A minibinder against RNA polymerase subunit sigma-70

The binder covered a mostly helical surface of RNA polymerase subunit sigma-70 from Muribaculaceae, where nonpolar patches lay among lysines and glutamates. The 71-residue design met this surface with two helices, and its C-terminal end reached a target loop. All structures and binding effects described here came from computation rather than measurement.

Target sequence: MGKKTLGDKDLIIKALQNDQNAFRMLYEKHKNGLYVHISKYVQGKEDIEDLCQESFKKAFEQLPSYNPEYKFTTWLYSIGAHTALDHLKKQKNDVFASSVDHQAENGEMVSLTPEEEMVIVEMAEEVKKHLSSLQDIYRKPAELRFLKEYGYEEIAKELGLPLNTVKIRIMRAKVALITMLKR

Starting binder: MTLEEAEKLVDILKDFFYPVTKAIKFLEKQIAKGGENLEENKKDLKEFKQAHKRLKKYIKLVQRLIKKKKQ

Predicted complex (target, then binder):
């Protein structure tokens, strides 16, 4: 290693004193490592690059809260992982938005019938009733079964569950989903 | 129901909508390939398509409530 390169500790001290070159040097030094880290969560070069920029922005805004007893990369990559997870949540919203047709979303006042309001209340009560059990049973086994194409034995190994428990949880997830949506 | 409660409900429903949407695509692909579990996959596809339609309806309905509360 050349003698002239500043370590992360020195650059962070300068950045906390509002040295803009220190921020730039931290970015250039760590951008590729962060890219690789984020690529473990998200696919697509443009998306990963955007998340890297967002992660650095968050890290620099939160730099005073960084604990120097830990490596800067450990802290930076944690911010990157959280940024990537928020992006995946946004994708869930976008999947819904792309599944609806163009609607006349004019500026008209929105109204609901009393029957429609009652449906919402009943659905909210059903969701509350089954929320914790439904999310556990539905999310993990269903993701592995239907999104990653795992067989029941692969799911059992991955989740550390007996095979029959996996089968029962997938069946319960299907029943709970259908029951919640009968209306 | 409060605005905050309605927004949480939309988030919860979208948490179900995303994997149901992905499961439909997966099942359609498996059915096109044929193979084992064809009849089970066809039954599951029917149920998930029903759930998908109902989730879409409910999310839109709660979104209308949210818009009403912001008026």
């Amino acid at each position: 290693m050349g003698k002239k390169t500043l370590g992360d500790k020195d650059l962070i001290i300068k950045a906390l004193q509002n040295d803009q070159n220190a921020f730039r040097m931290l970015y250039e030094k760590h951008k590729n490592g962060l890219y690789v880290h984020i690529s473990k969560y998200v696919q697509g070069k443009e998306d990963i690059e955007d998340l890297c920029q967002e992660s650095f922005k968050k890290a620099f805004e939160q730099l005073p809260s960084y604990n120097p007893e830990y490596k800067f990369t450990t802290w930076l990559y944690s911010i990157g992982a959280h940024t990537a997870l928020d992006h995946l949540k946004k994708q869930k919203n976008d999947v819904f938005a792309s599944s609806v047709d163009h609607q006349a979303e004019n500026g008209e006042m929105v109204s609901l019938t009393p029957e429609e309001e009652m449906v919402i209340v009943e659905m909210a009560e059903e969701v509350k009733k089954h929320l914790s059990s439904l999310q556990d049973i539905y999310r993990k086994p269903a993701e592995l079964r239907f999104l990653k194409e795992y067989g029941y034995e692969e799911i059992a190994k991955e989740l550390g569950l007996p095979l029959n428990t996996v089968k029962i949880r997938i069946m319960r997830a299907k029943v709970a989903l259908i029951t919640m949506l009968k209306r | 129901m409060t605005l905050e409660e309605a927004e949480k409900l939309v988030d919860i429903l979208k948490d179900f909508f995303y994997p149901v949407t992905k499961a439909i695509k997966f099942l359609e692909k498996q059915i096109a390939k044929g193979g084992e579990n064809l009849e089970e996959n066809k039954k599951d596809l029917k149920e998930f398509k029903q759930a998908h339609k109902r989730l879409k309806k409910y999310i839109k309905l709660v979104q209308r409530l949210i818009k009403k509360k912001k008026q």

Each mutant was made from, and compared with, the working design, meaning the best binder up to that point. All edits were to the binder.

The first mutant, p.Gln63Glu, came out level in the prediction and was not kept. Both side chains only grazed target Phe96 from the second helix, so the new charge appeared to have little to act on.

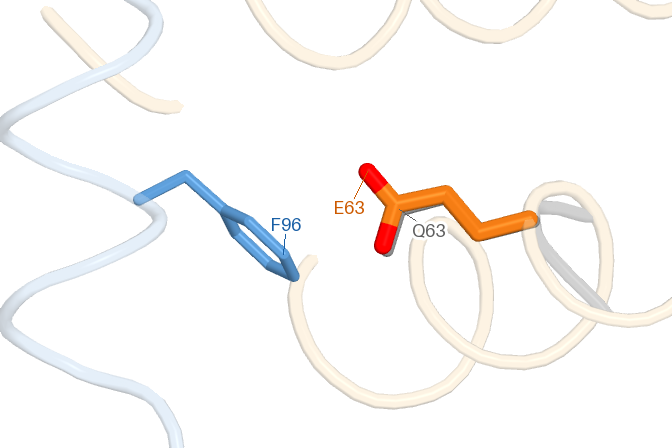
The p.Gln63Glu edit beside target Phe96, with the old side chain gray, the new one orange and the target blue. Dashes in these pictures mark polar contacts in a single prediction; only those that persist from model to model count as bonds in the text.

The pair p.Thr21Asp and p.Arg64Leu was strongly disfavored by the calculation. Binder Thr21 had rested against target Val95, while binder Arg64 had touched target Val110 and Leu112, hydrogen-bonded to the Ser111 backbone and formed a salt bridge with Glu116. The mutant could not be placed reliably on the target, and neither edit could be singled out as the cause.

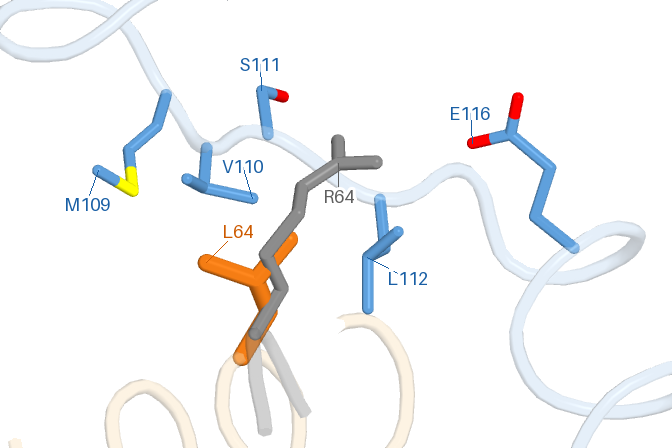
The p.Arg64Leu edit with target Val110, Ser111, Leu112 and Glu116.

A mutant combining p.Ala51Tyr and p.Val62Thr came out behind. In the binder's second helix, Ala51 had only brushed target Leu181, and Val62 had lain against target Ile120. Threonine may have suited that nonpolar neighbor poorly, but the modelled complex was uncertain and the two effects could not be separated.

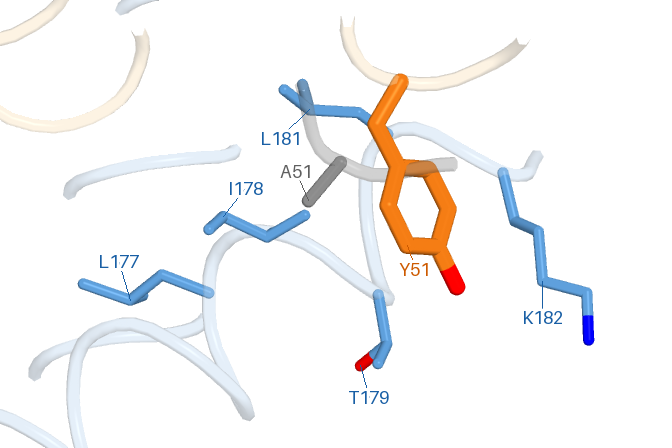
The p.Ala51Tyr edit near target Ile178, Thr179, Leu181 and Lys182.

Together, p.Pro19Phe and p.Phe48Tyr were favored, and both entered the working design. Binder Pro19 had touched target Tyr138, whereas the phenylalanine lay against target Met171, Lys174, Val175 and Ile178. Binder residue 48 moved from target Phe146 and Lys174 to Ile178. The whole binder shifted, and its Asp11 and Asp15 gained salt bridges to target Lys89 and Lys174, respectively. Replacing proline may have steadied the first helix while covering a nonpolar patch, though neither edit was tested alone.

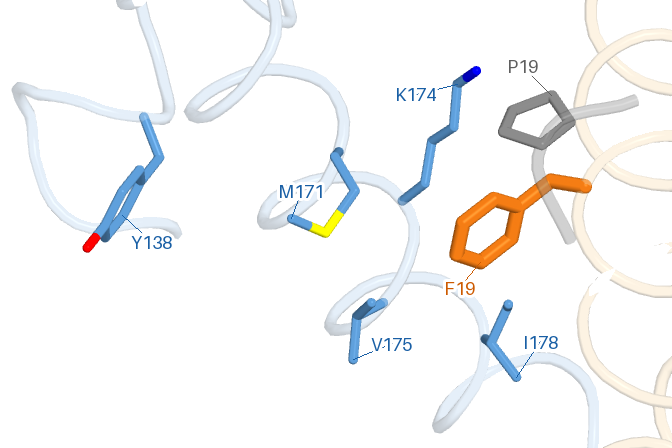
The p.Pro19Phe edit with target Tyr138, Met171, Lys174, Val175 and Ile178.

With p.Ile59Arg, the design fell behind in the prediction. Isoleucine had leaned on target Phe96. Arginine kept that contact, reached target Ser99 and Val100, and hydrogen-bonded to Ser99 and the Phe96 backbone. However, binder Phe17 and Tyr18 lost target Val95, and binder Asp11 lost its salt bridge, which perhaps outweighed the local gains.

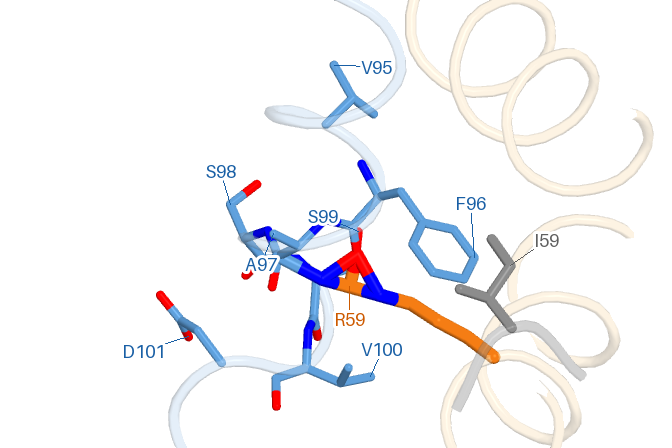
The p.Ile59Arg edit beside target Val95, Phe96, Ser99 and Val100.

The edit p.Asp11Asn came out ahead and was carried forward. In the first helix, the aspartate had paired with target Lys89 but also sat near the negative charge of target Glu149. Asparagine made only glancing contact with either. Relief of the repulsion was probably worth more than the salt bridge.

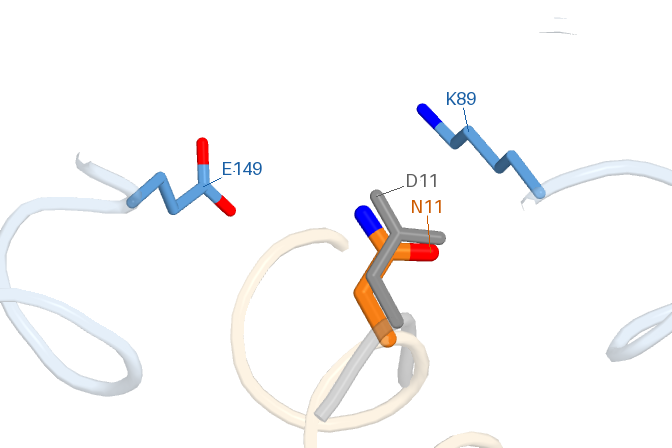
The p.Asp11Asn edit with target Lys89 and Glu149.

Next, p.Phe19Trp was disfavored by the calculation. Tryptophan retained target Lys174 and Ile178 but exchanged Val175 for Met171, and binder Tyr58 lost target Val119. The larger ring may have fitted this helical patch less well.

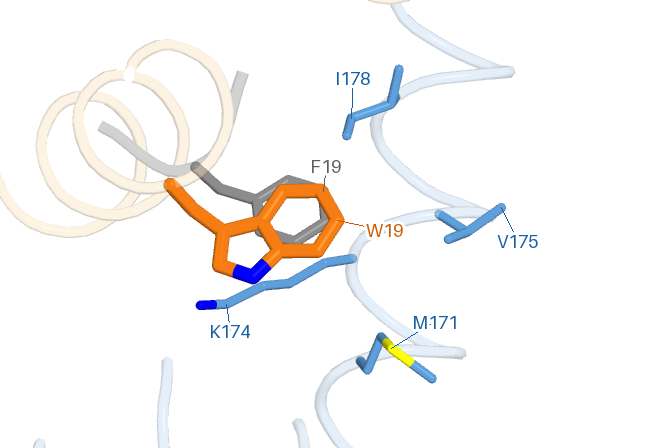
The p.Phe19Trp edit among target Met171, Lys174, Val175 and Ile178.

On its own, p.Ala51Tyr was favored and joined the working design. Where alanine had scarcely reached the target, tyrosine lay across target Ile178, Thr179 and Lys182. That coverage apparently outweighed the loss of binder Glu47's salt bridge to target Lys182 and binder Tyr48's contact with target Ile178. The earlier setback involving this edit may therefore have reflected p.Val62Thr or the binder's earlier position.

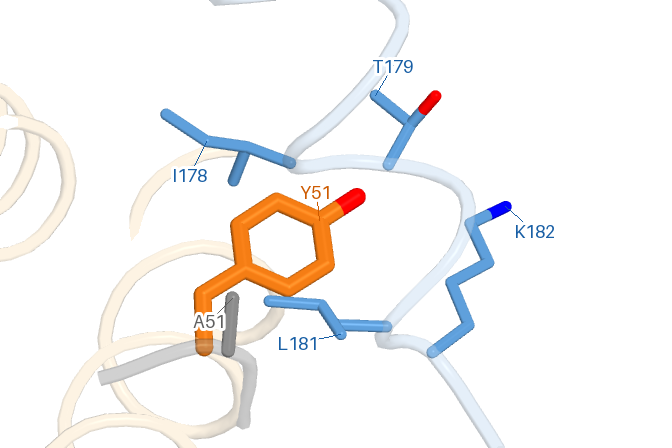
The p.Ala51Tyr edit with target Ile178, Thr179, Leu181 and Lys182.

Shortening a side chain with p.Glu47Asp left the prediction about the same, and the edit was dropped. Glutamate by then only skimmed target Lys182, and aspartate had no lasting target contact, so there was seemingly little to lose.

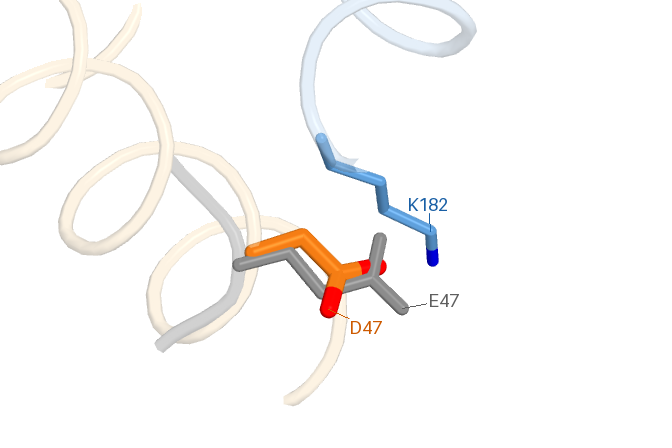
The p.Glu47Asp edit near target Lys182.

The p.Ile59Pro mutant came out far behind. It removed the isoleucine that met target Phe96, and no dependable model of the complex emerged. Proline cannot donate a backbone hydrogen bond and probably disrupted the second helix.

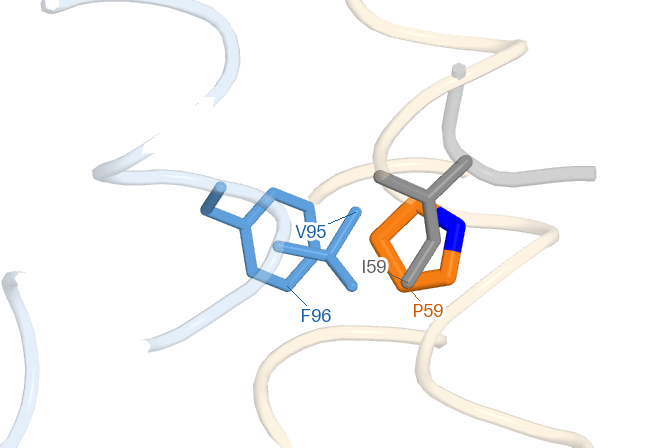
The p.Ile59Pro edit beside target Val95 and Phe96.

Combining p.Glu47Ile with p.Leu61Glu was heavily disfavored. Binder residue 47 gave up only its faint contact with target Lys182. Binder Leu61 had nestled against target Glu116 and Ile120, and glutamate kept only Ile120. A negative charge between an acidic and a nonpolar neighbor was the likelier cause, although it was not isolated.

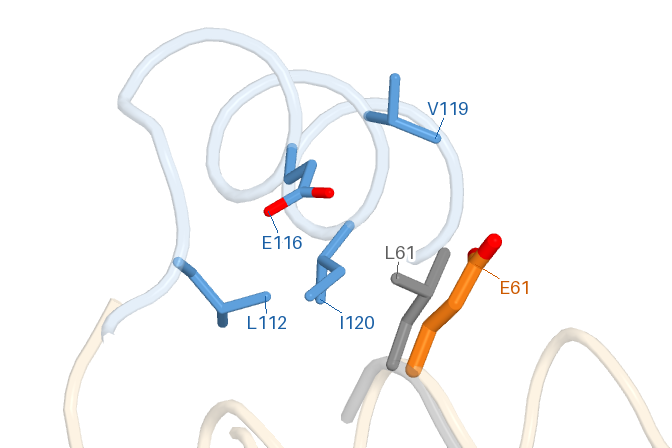
The p.Leu61Glu edit with target Leu112, Glu116, Val119 and Ile120.

Tried again on the newer working design, p.Gln63Glu was neither favored nor disfavored and was left out. As before, either residue made only marginal contact with target Phe96.

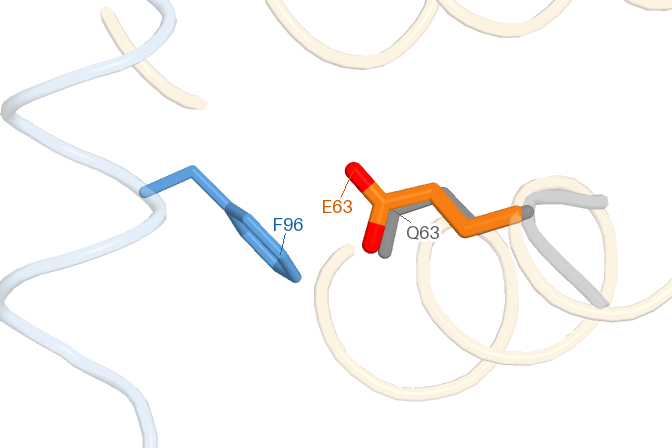
The p.Gln63Glu edit next to target Phe96.

For p.Arg64Gly, the prediction was essentially unchanged, and arginine stayed. Glycine lost the hydrogen bond to the target's Ser111 backbone and the salt bridge to its Glu116, and hardly reached its Leu112. Those interactions apparently contributed little, so their loss alone was unlikely to explain the earlier result for p.Thr21Asp with p.Arg64Leu.

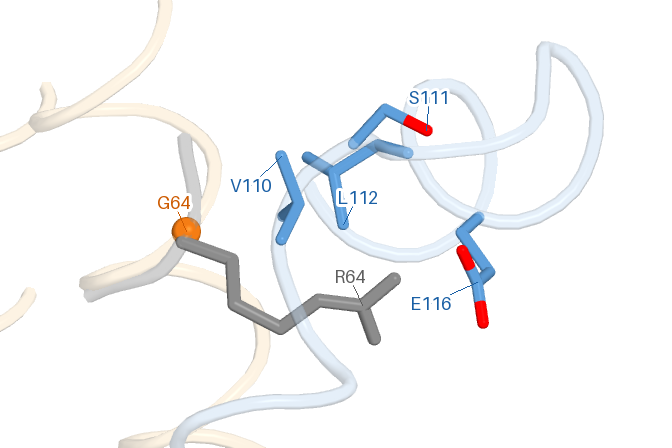
The p.Arg64Gly edit with target Val110, Ser111, Leu112 and Glu116.

The mutant carrying p.Phe26Tyr and p.Arg54Asn came out ahead in the prediction and became the working design. Neither ring at binder position 26 touched the target consistently. Binder Asn54 preserved arginine's hydrogen bond to the backbone of target Leu181 while shedding its packing against target Leu181, Lys182 and Arg183. Elsewhere, binder Asp15 gained target Phe146 and a salt bridge to target Arg145, and binder Tyr48 regained target Ile178. These indirect changes may have helped, but the credit could not be assigned to either edit.

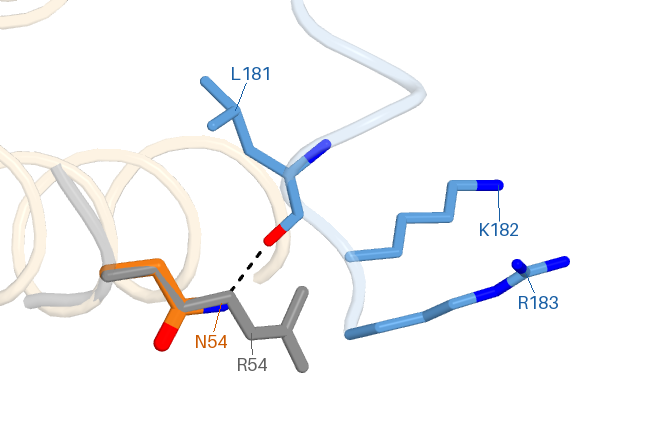
The p.Arg54Asn edit beside target Leu181, Lys182 and Arg183.

Paired edits p.Thr21Arg and p.Lys67Thr came out about even and were not adopted. Binder residue 21 lost its hold on target Val95, while binder residue 67 kept target Val110 and added Val100. Gains and losses here and elsewhere may have cancelled.

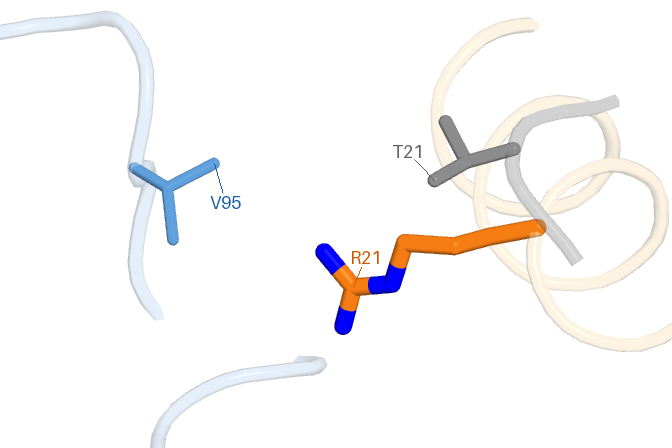
The p.Thr21Arg edit near target Val95.

The reversion p.Tyr51Ala was disfavored by the calculation. Alanine retained target Leu181 but lost Ile178, Thr179 and Lys182. Binder Glu47 recovered its salt bridge to target Lys182, which apparently did not make up for the missing ring.

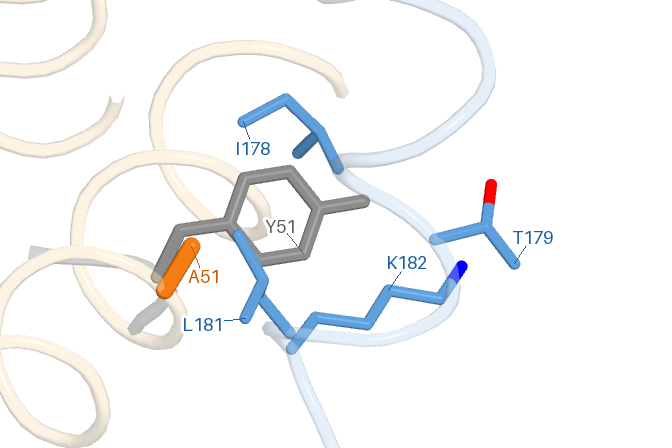
The p.Tyr51Ala edit with target Ile178, Thr179, Leu181 and Lys182.

The best design overall carried p.Asp11Asn, p.Pro19Phe, p.Phe26Tyr, p.Phe48Tyr, p.Ala51Tyr and p.Arg54Asn. It came out far ahead of the start in the prediction, with a confidently modelled interface.

Final binder: MTLEEAEKLVNILKDFFYFVTKAIKYLEKQIAKGGENLEENKKDLKEYKQYHKNLKKYIKLVQRLIKKKKQ

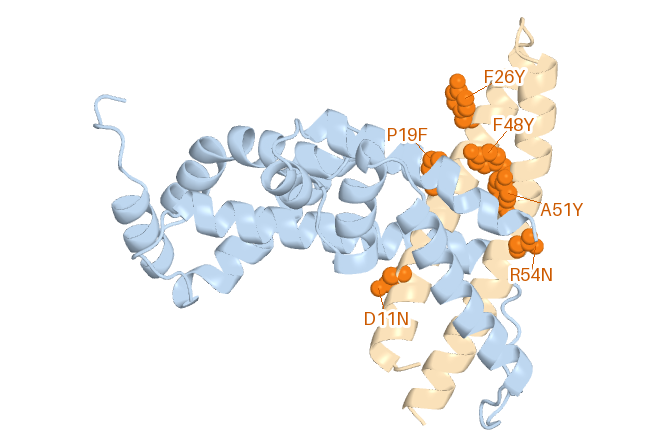
The whole final complex, with the target pale blue, the binder pale orange and side chains that differ from the start as orange spheres.

Against this target, the predictions favored aromatic side chains along the target helix running from Met171 to Lys182: tyrosine over alanine at binder position 51, and phenylalanine over tryptophan at 19. They also favored neutral asparagine over aspartate at binder position 11, near target Glu149. Binder Tyr26, Tyr48 and Asn54 were supported only as members of pairs. In the model, binder Phe16, Phe17, Tyr18 and Tyr58 supplied further nonpolar contact, and Asp15 paired with target Lys92, Arg145 and Lys174, though none of these was varied.

The predictions also favored keeping binder Ile59 against target Phe96 and, less certainly, binder Leu61 and Val62 against target Ile120, while positions 47, 63 and 64 tolerated the single edits tried. They argued against proline or arginine at binder position 59 and, from paired edits only, against acidic residues at 21 or 61. Overall, they tended to reward well-fitted nonpolar contact more reliably than added hydrogen bonds or salt bridges.